# Side-chain swaps in a nanobody against a putative quinol monooxygenase

Target, a putative quinol monooxygenase from Alphaproteobacteria: MFAVTVTFQVDPSQITPFKAAMRINAQSTLTQEEGCRQFDVCTTPERPSEVFLYEIYDNEAAFKSHMTTSHFEAFGQATKGMVISKDVKLFSEVQR

Starting nanobody, numbered sequentially like the target: QVQLQESGGGVVGPGGSLRLACAFSGRTDSLRALAWFRQTPGEERDFVAAILLASGFTSYGDFVEGRFTITRDNAKNTVNLQMNFLKPEDTADYYCAARQYRPNGYRYSYWGQGTQVTVSS

Here is the predicted structure of the unmutated complex.
């Protein structure tokens, strides 16, 4: 298994459309990609402009495939200019 | 513990229509998604369509181009794929697959036996 975490800091004026785009991206990933095992979108009221992703793939190749999908590209286009910062971390070992 | 059975495959001319059905049974309370995939010999499986059971969200592979519609019949525990404007390129074995919420679940882990769709010129 291969885990990916992403923390977005989003422009507060754009958080609502960002979350709508992310919902479509998450659902498309989970329905279309055989190699995606888990795709969680996490938020908290205490940090309303922060969005955290927890993603599990079969392996690194499955994650690389995810980044070539049309829904991944569509998410990037739909959220262009909305993201203040993005922190991505990759984990090659997952204990369950 | 989930059983999937496809039906509705057959032979049709170009531009024709077919309706595939996937009957699902067993421990269906843990199911997250039902999907259709297709495969031709020597090629990788292609994603066709899926429905999330909780929300009704549907998604389609790019090649579908609005020609197919996935629907759910809760009363019959079936998921159907209406395929319109069929092309020779749609010729394949069509598989129903299911994805669960379980912690040791991953990709689509339950698969039917497949149903052949042939679009002959």
């Amino acid at each position: 298994m291969f885990a990916v975490t992403v923390t977005f800091q989003v422009d507060p004026s754009q958080i609502t459309p960002f979350k709508a785009a992310m919902r479509i991206n998450a659902q498309s990933t989970l329905t279309q990609e055989e190699g995606c095992r888990q795709f969680d979108v996490c938020t908290t009221p205490e940090r309303p402009s922060e969005v955290f992703l927890y993603e599990i793939y079969d392996n690194e190749a499955a994650f690389k495939s995810h980044m070539t999908t049309s829904h991944f590209e569509a998410f990037g286009q739909a959220t262009k200019g909305m993201v203040i910062s993005k922190d991505v971390k990759l984990f090659s070992e997952v204990q369950r | 513990q989930v059983q999937l059975q496809e039906s509705g495959g057959g032979v049709v001319g170009p531009g024709g229509s077919l309706r595939l059905a996937c009957a699902f049974s067993g421990r269906t309370d843990s199911l997250r998604a039902l999907a259709w995939f297709r495969q031709t010999p020597g090629e990788e499986r292609d994603f066709v369509a899926a429905i999330l059971l909780a929300s009704g969200f549907t998604s389609y592979g790019d090649f579908v181009e609005g020609r197919f519609t996935i629907t759910r019949d809760n009363a019959k525990n079936t998921v159907n794929l209406q395929m319109n404007f069929l092309k020779p390129e749609d010729t394949a074995d069509y598989y129903c697959a299911a994805r669960q919420y379980r912690p040791n679940g991953y990709r689509y882990s339950y698969w039917g036996q497949g149903t052949q769709v042939t679009v002959s010129s």

All structures and binding changes here are computed predictions, not laboratory measurements.

## Phe57 to Leu, Arg107 to Tyr

The mutant with Leu57 and Tyr107 ranks worse than the starting design, our first parent. In the parent, CDR2's Phe57 rests against target Gln27, and CDR3's Arg107 forms a salt bridge with target Asp58. Tyrosine cannot supply that charge, but the mutant has no reliably predicted placement, and either swap could be responsible.

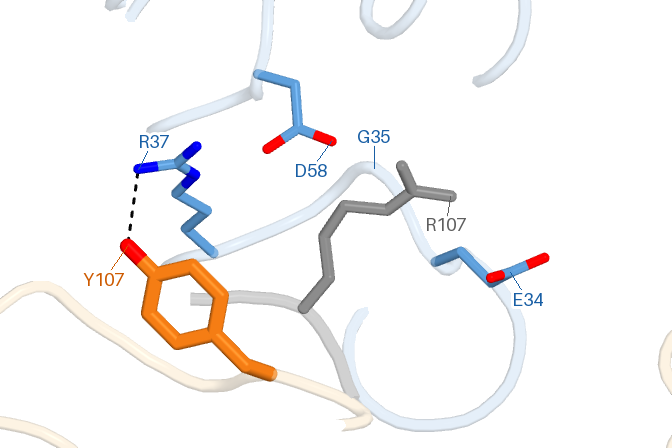
Arg107 to Tyr with target Glu34, Arg37 and Asp58; old side chains are gray, new ones orange and target residues blue. In every panel, a dashed line is a polar contact in that particular model; the discussion ignores those that don't recur across predictions.

## Phe57 to Glu

Glutamate at position 57 ranks worse, so the parent stays. This mutant's placement is also uncertain. A charged side chain is probably a poor substitute for the ring lying against target Gln27.

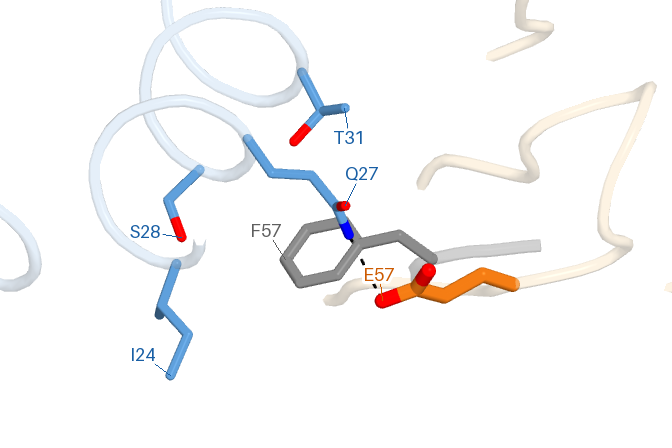
Phe57 to Glu with target Ile24, Gln27 and Ser28.

## Leu52 to Ile, Asn104 to Tyr

With Ile52 and Tyr104, the mutant ranks better and becomes the parent. In CDR2, isoleucine covers target Gln27 and Thr31 just as leucine does. Position 104, in CDR3, makes no consistent contact before or after, so the contacts leave the gain unexplained.

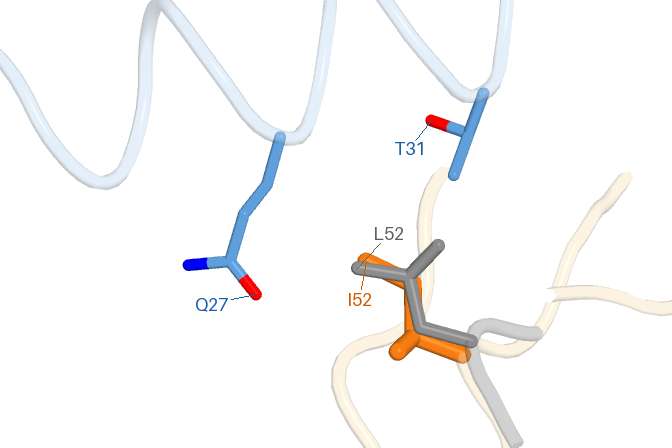
Leu52 to Ile with target Gln27 and Thr31.

## Leu31 to Ile, Ser55 to Asp

Introducing Ile31 and Asp55 gives a mutant that ranks better, and both carry forward. In CDR2, Ser55 only grazes target Arg23 and Gln27, whereas aspartate forms a salt bridge with the first and a hydrogen bond with the second. Neither residue at CDR1 position 31 holds a contact. Charge pairing is the likelier explanation, though the swaps are not tested separately.

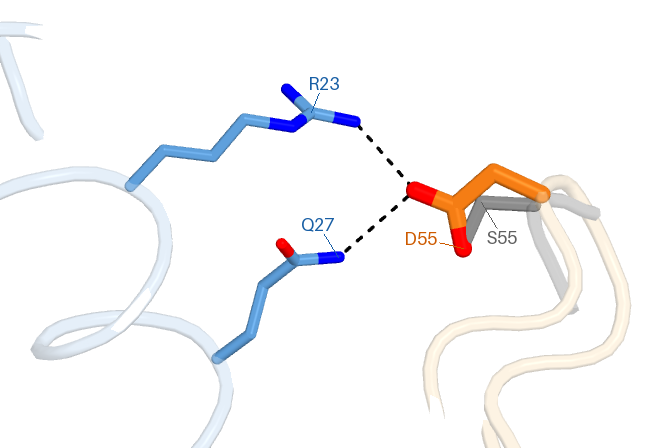
Ser55 to Asp with target Arg23 and Gln27.

## Arg99 to Lys

Lysine at CDR3 position 99 ranks far better, making this the new parent. Arginine hydrogen-bonds to the backbone of target Leu30 and Cys36. Lysine keeps both bonds, adds one to target Glu33's backbone and leans against Leu30. Its compact ammonium group may fit among these carbonyl oxygens better than arginine's broad, flat tip.

Elsewhere, binder Arg32 now reaches target Leu30, and binder Tyr104 meets target Met1 and Arg96. The mutant gains despite losing some contacts, including binder Arg107's salt bridge to target Asp58.

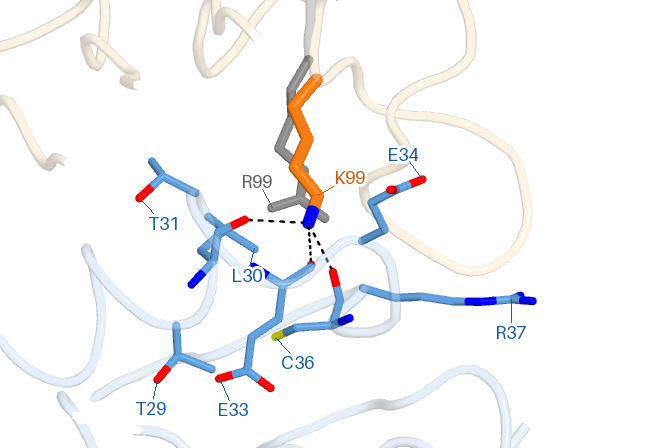
Arg99 to Lys with target Leu30, Glu33 and Cys36.

## Phe57 to Gln, Gly105 to Trp

The combination of Gln57 and Trp105 ranks far worse and is dropped. The parent's Phe57 covers target Ile24 and Gln27; glutamine trades this packing for a hydrogen bond to Gln27, and nearby Asp55 loses its salt bridge to target Arg23. Tryptophan in CDR3, like glycine, only skims target Arg37 and Arg96. Lost packing and added bulk could both contribute.

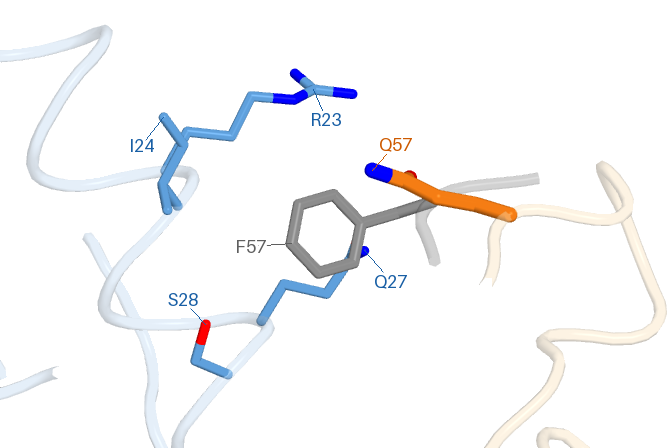
Phe57 to Gln with target Arg23, Ile24 and Gln27.

## Phe57 to Leu, Tyr108 to Asn

Leu57 with Asn108 ranks far worse than the parent. Leucine loses target Ile24 and hardly reaches Gln27. In CDR3, Tyr108 hydrogen-bonds to the backbone of target Thr31 and packs against Thr31 and Glu34, while the shorter asparagine keeps none of this. The nanobody shifts on the target, plausibly because two supporting rings go at once.

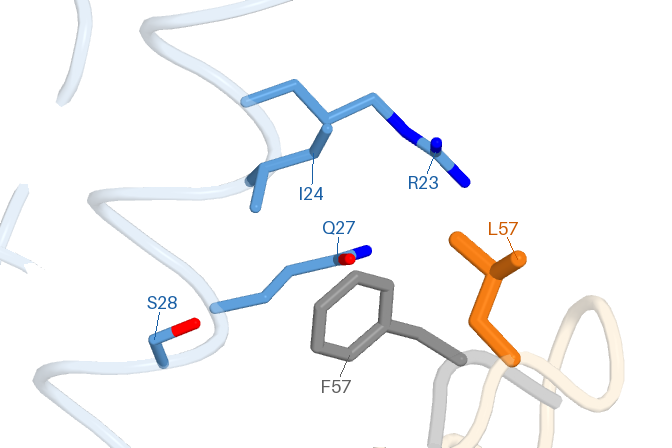
Phe57 to Leu with target Ile24 and Gln27.

## Arg32 to Phe

Phenylalanine at CDR1 position 32 ranks about the same, and the parent is retained. Both side chains lie against target Leu30, suggesting that this contact needs nonpolar surface, from a ring or arginine's stalk, more than charge.

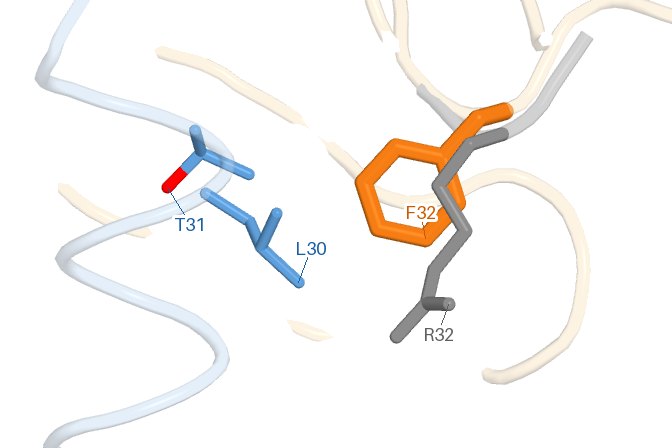
Arg32 to Phe with target Leu30 and Thr31.

## Phe57 to Val, Tyr106 to Trp

A mutant carrying Val57 and Trp106 ranks far worse. Little valine misses target Ile24 and just brushes Gln27. In CDR3, tryptophan preserves Tyr106's backbone hydrogen bond with target Arg37 but loses its packing against target Leu30. Framework Phe47 and CDR2's Ala50 also leave target Thr31. The blame cannot be divided between the swaps.

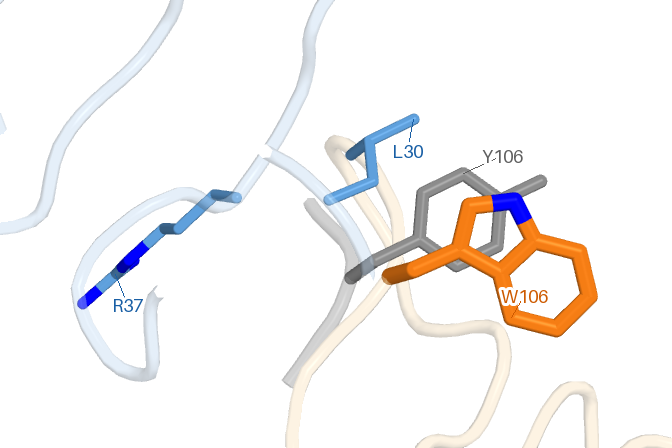
Tyr106 to Trp with target Leu30 and Arg37.

## Arg32 to Tyr, Phe57 to Trp

Tyr32 and Trp57 together rank about level with the parent, which stays. Tyrosine maintains the contact with target Leu30. Tryptophan covers target Ile24 and Gln27 and extends to Ser28. A larger ring appears to be tolerated here, without a clear benefit.

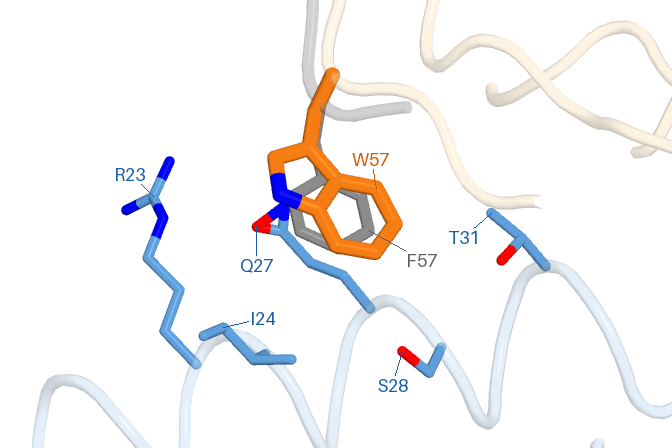
Phe57 to Trp with target Ile24, Gln27 and Ser28.

## Ser59 to Gln

Glutamine at CDR2 position 59 ranks far worse. Serine donates or accepts a hydrogen bond at target Thr31; glutamine instead bonds to target Gln32 and presses against Ser28 and Thr31. The nanobody moves, and its Arg32, Phe37 and Ala50 lose contacts. The longer side chain probably wedges the partners apart, gaining local contacts at the expense of the overall fit.

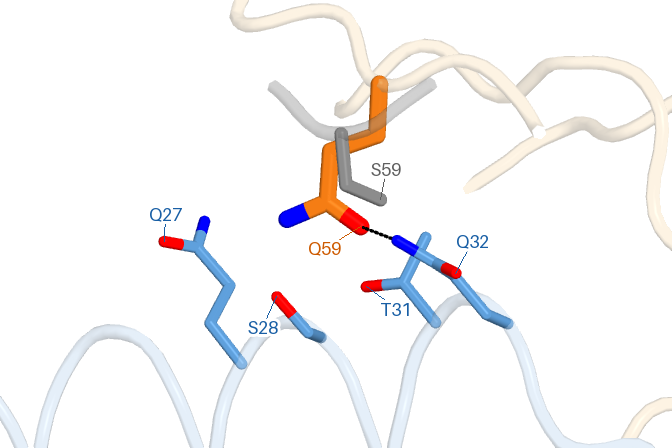
Ser59 to Gln with target Ser28, Thr31 and Gln32.

## Tyr104 to Phe, Gly105 to Phe

With phenylalanine at both 104 and 105, the mutant ranks far worse. Phe104 keeps target Arg96 but exchanges target Met1 for Ile56, while Phe105 adds no firm contact. Binder Lys99 loses its packing on target Leu30 and its bond to Glu33. Replacing flexible glycine may distort CDR3, although the missing tyrosine hydroxyl could also matter.

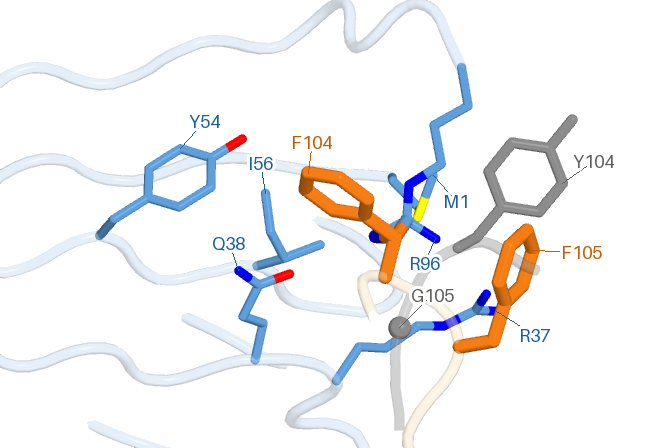
Tyr104 to Phe and Gly105 to Phe with target Met1, Arg37, Ile56 and Arg96.

## Arg32 to Asn, Phe57 to Tyr, Tyr101 to Leu

The triple mutant with Asn32, Tyr57 and Leu101 ranks worse. Short, polar asparagine scarcely reaches target Leu30. Tyr57 stays on target Gln27 and hydrogen-bonds to Ser28 but leaves Ile24. In CDR3, Leu101 gives up a faint contact with target Arg96. Reduced nonpolar packing is a plausible cause, with no single swap isolated.

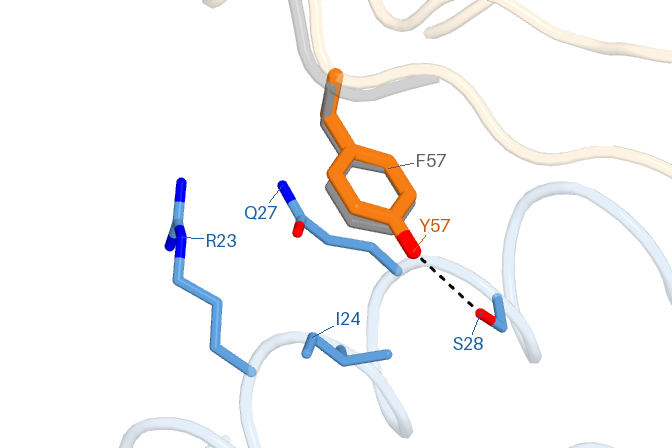
Phe57 to Tyr with target Ile24, Gln27 and Ser28.

## Phe57 to Leu

On its own, leucine at position 57 ranks far worse. The parent's ring spans target Ile24 and Gln27, whereas the mutant cannot be placed with confidence. Hydrophobicity alone seems insufficient: this patch appears to need a broad, flat face.

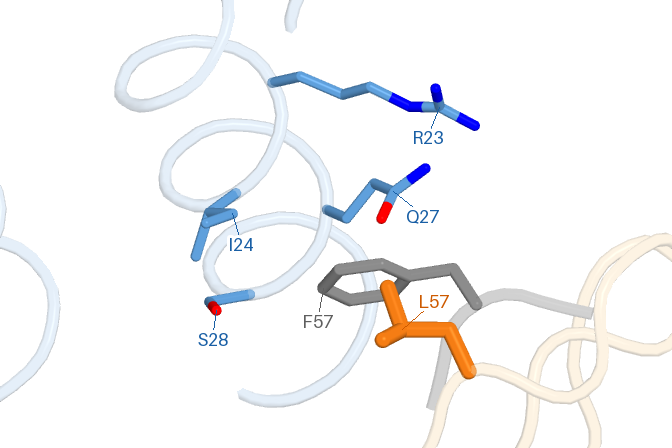
Phe57 to Leu with target Arg23, Ile24, Gln27 and Ser28.

## Ala50 to Pro

Proline at position 50 ranks far worse, and the parent stands. Alanine's methyl group sits against target Thr31, but the mutant yields no dependable complex. Proline restricts the backbone and lacks an amide hydrogen, so it may disrupt the strand leading into CDR2.

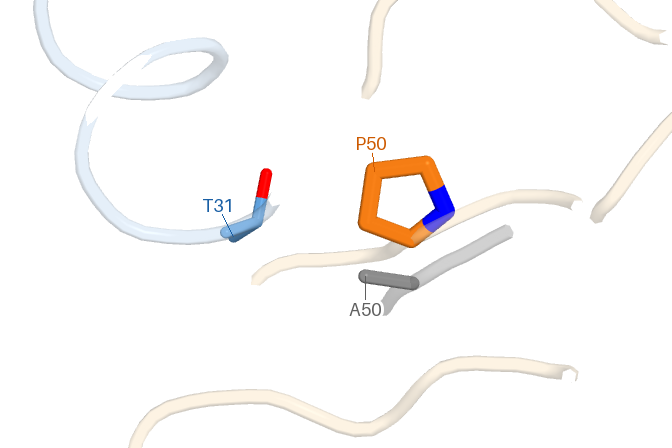
Ala50 to Pro with target Thr31.

## Lys99 to Val

Swapping Lys99 for valine ranks far worse. Lysine's hydrogen bonds to the backbone of target Leu30, Glu33 and Cys36 all disappear, and binder Arg32, Tyr104 and Tyr108 lose some packing too. Valine has neither the reach nor a side-chain donor, which supports the idea that lysine anchors this region.

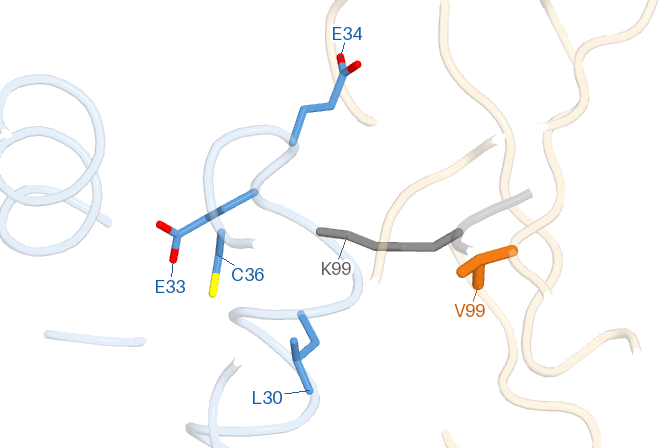
Lys99 to Val with target Leu30, Glu33 and Cys36.

## Arg32 to Phe, Gln100 to Val, Tyr101 to Leu

Combining Phe32, Val100 and Leu101 ranks better, and all three are kept. Phe32 takes over the contact with target Leu30, while neither CDR3 swap makes a lasting contact. Binder Pro103 gains a backbone hydrogen bond to target Arg96 and binder Ser59 regains target Gln32, although Lys99 stops packing against Leu30. Since Phe32 alone makes little difference, the CDR3 swaps may help indirectly by reshaping the loop.

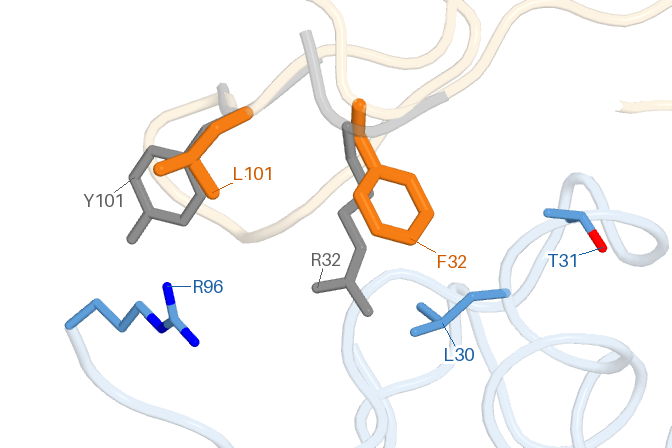
Arg32 to Phe and Tyr101 to Leu with target Leu30, Thr31 and Arg96.

## What this target wants from a binder

That last mutant is the best overall. It ranks far better than the start and has a confidently predicted interface, carrying Ile31, Phe32, Ile52, Asp55, Lys99, Val100, Leu101 and Tyr104.

Final sequence: QVQLQESGGGVVGPGGSLRLACAFSGRTDSIFALAWFRQTPGEERDFVAAIILADGFTSYGDFVEGRFTITRDNAKNTVNLQMNFLKPEDTADYYCAAKVLRPYGYRYSYWGQGTQVTVSS

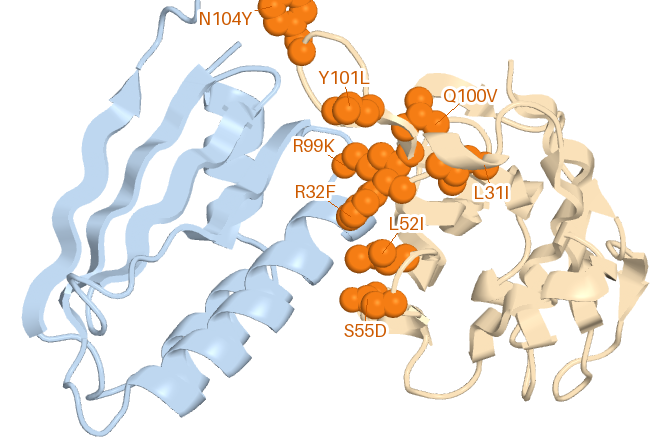
The final complex, with the target pale blue, the binder pale orange and side chains that differ from the start as orange spheres.

The predictions favor a binder fitted closely to the target's helix from Arg23 to Gln32 and the loop after it. The clearest preferences are lysine at binder position 99, bonding to the backbone of target Leu30, Glu33 and Cys36, and a broad ring at 57, phenylalanine or perhaps tryptophan, over target Ile24 and Gln27. Around target Thr31, they favor small Ala50 and Ser59, accompanied by Phe47, Ile52 and Tyr108.

Binder Asp55 complements target Arg23, position 32 offers nonpolar surface to target Leu30, and Tyr104 meets target Met1 and Arg96. Framework Phe37, Arg45 and Trp111 surround target Glu34, and Asp62 bonds to target Ser70, though none of these four is varied.

The predictions disfavor aliphatic or acidic residues at binder position 57, valine at 99, proline at 50 and glutamine at 59. Bulk at 105, tryptophan at 106 and loss of Tyr108 are also suspect, but appear only alongside other swaps.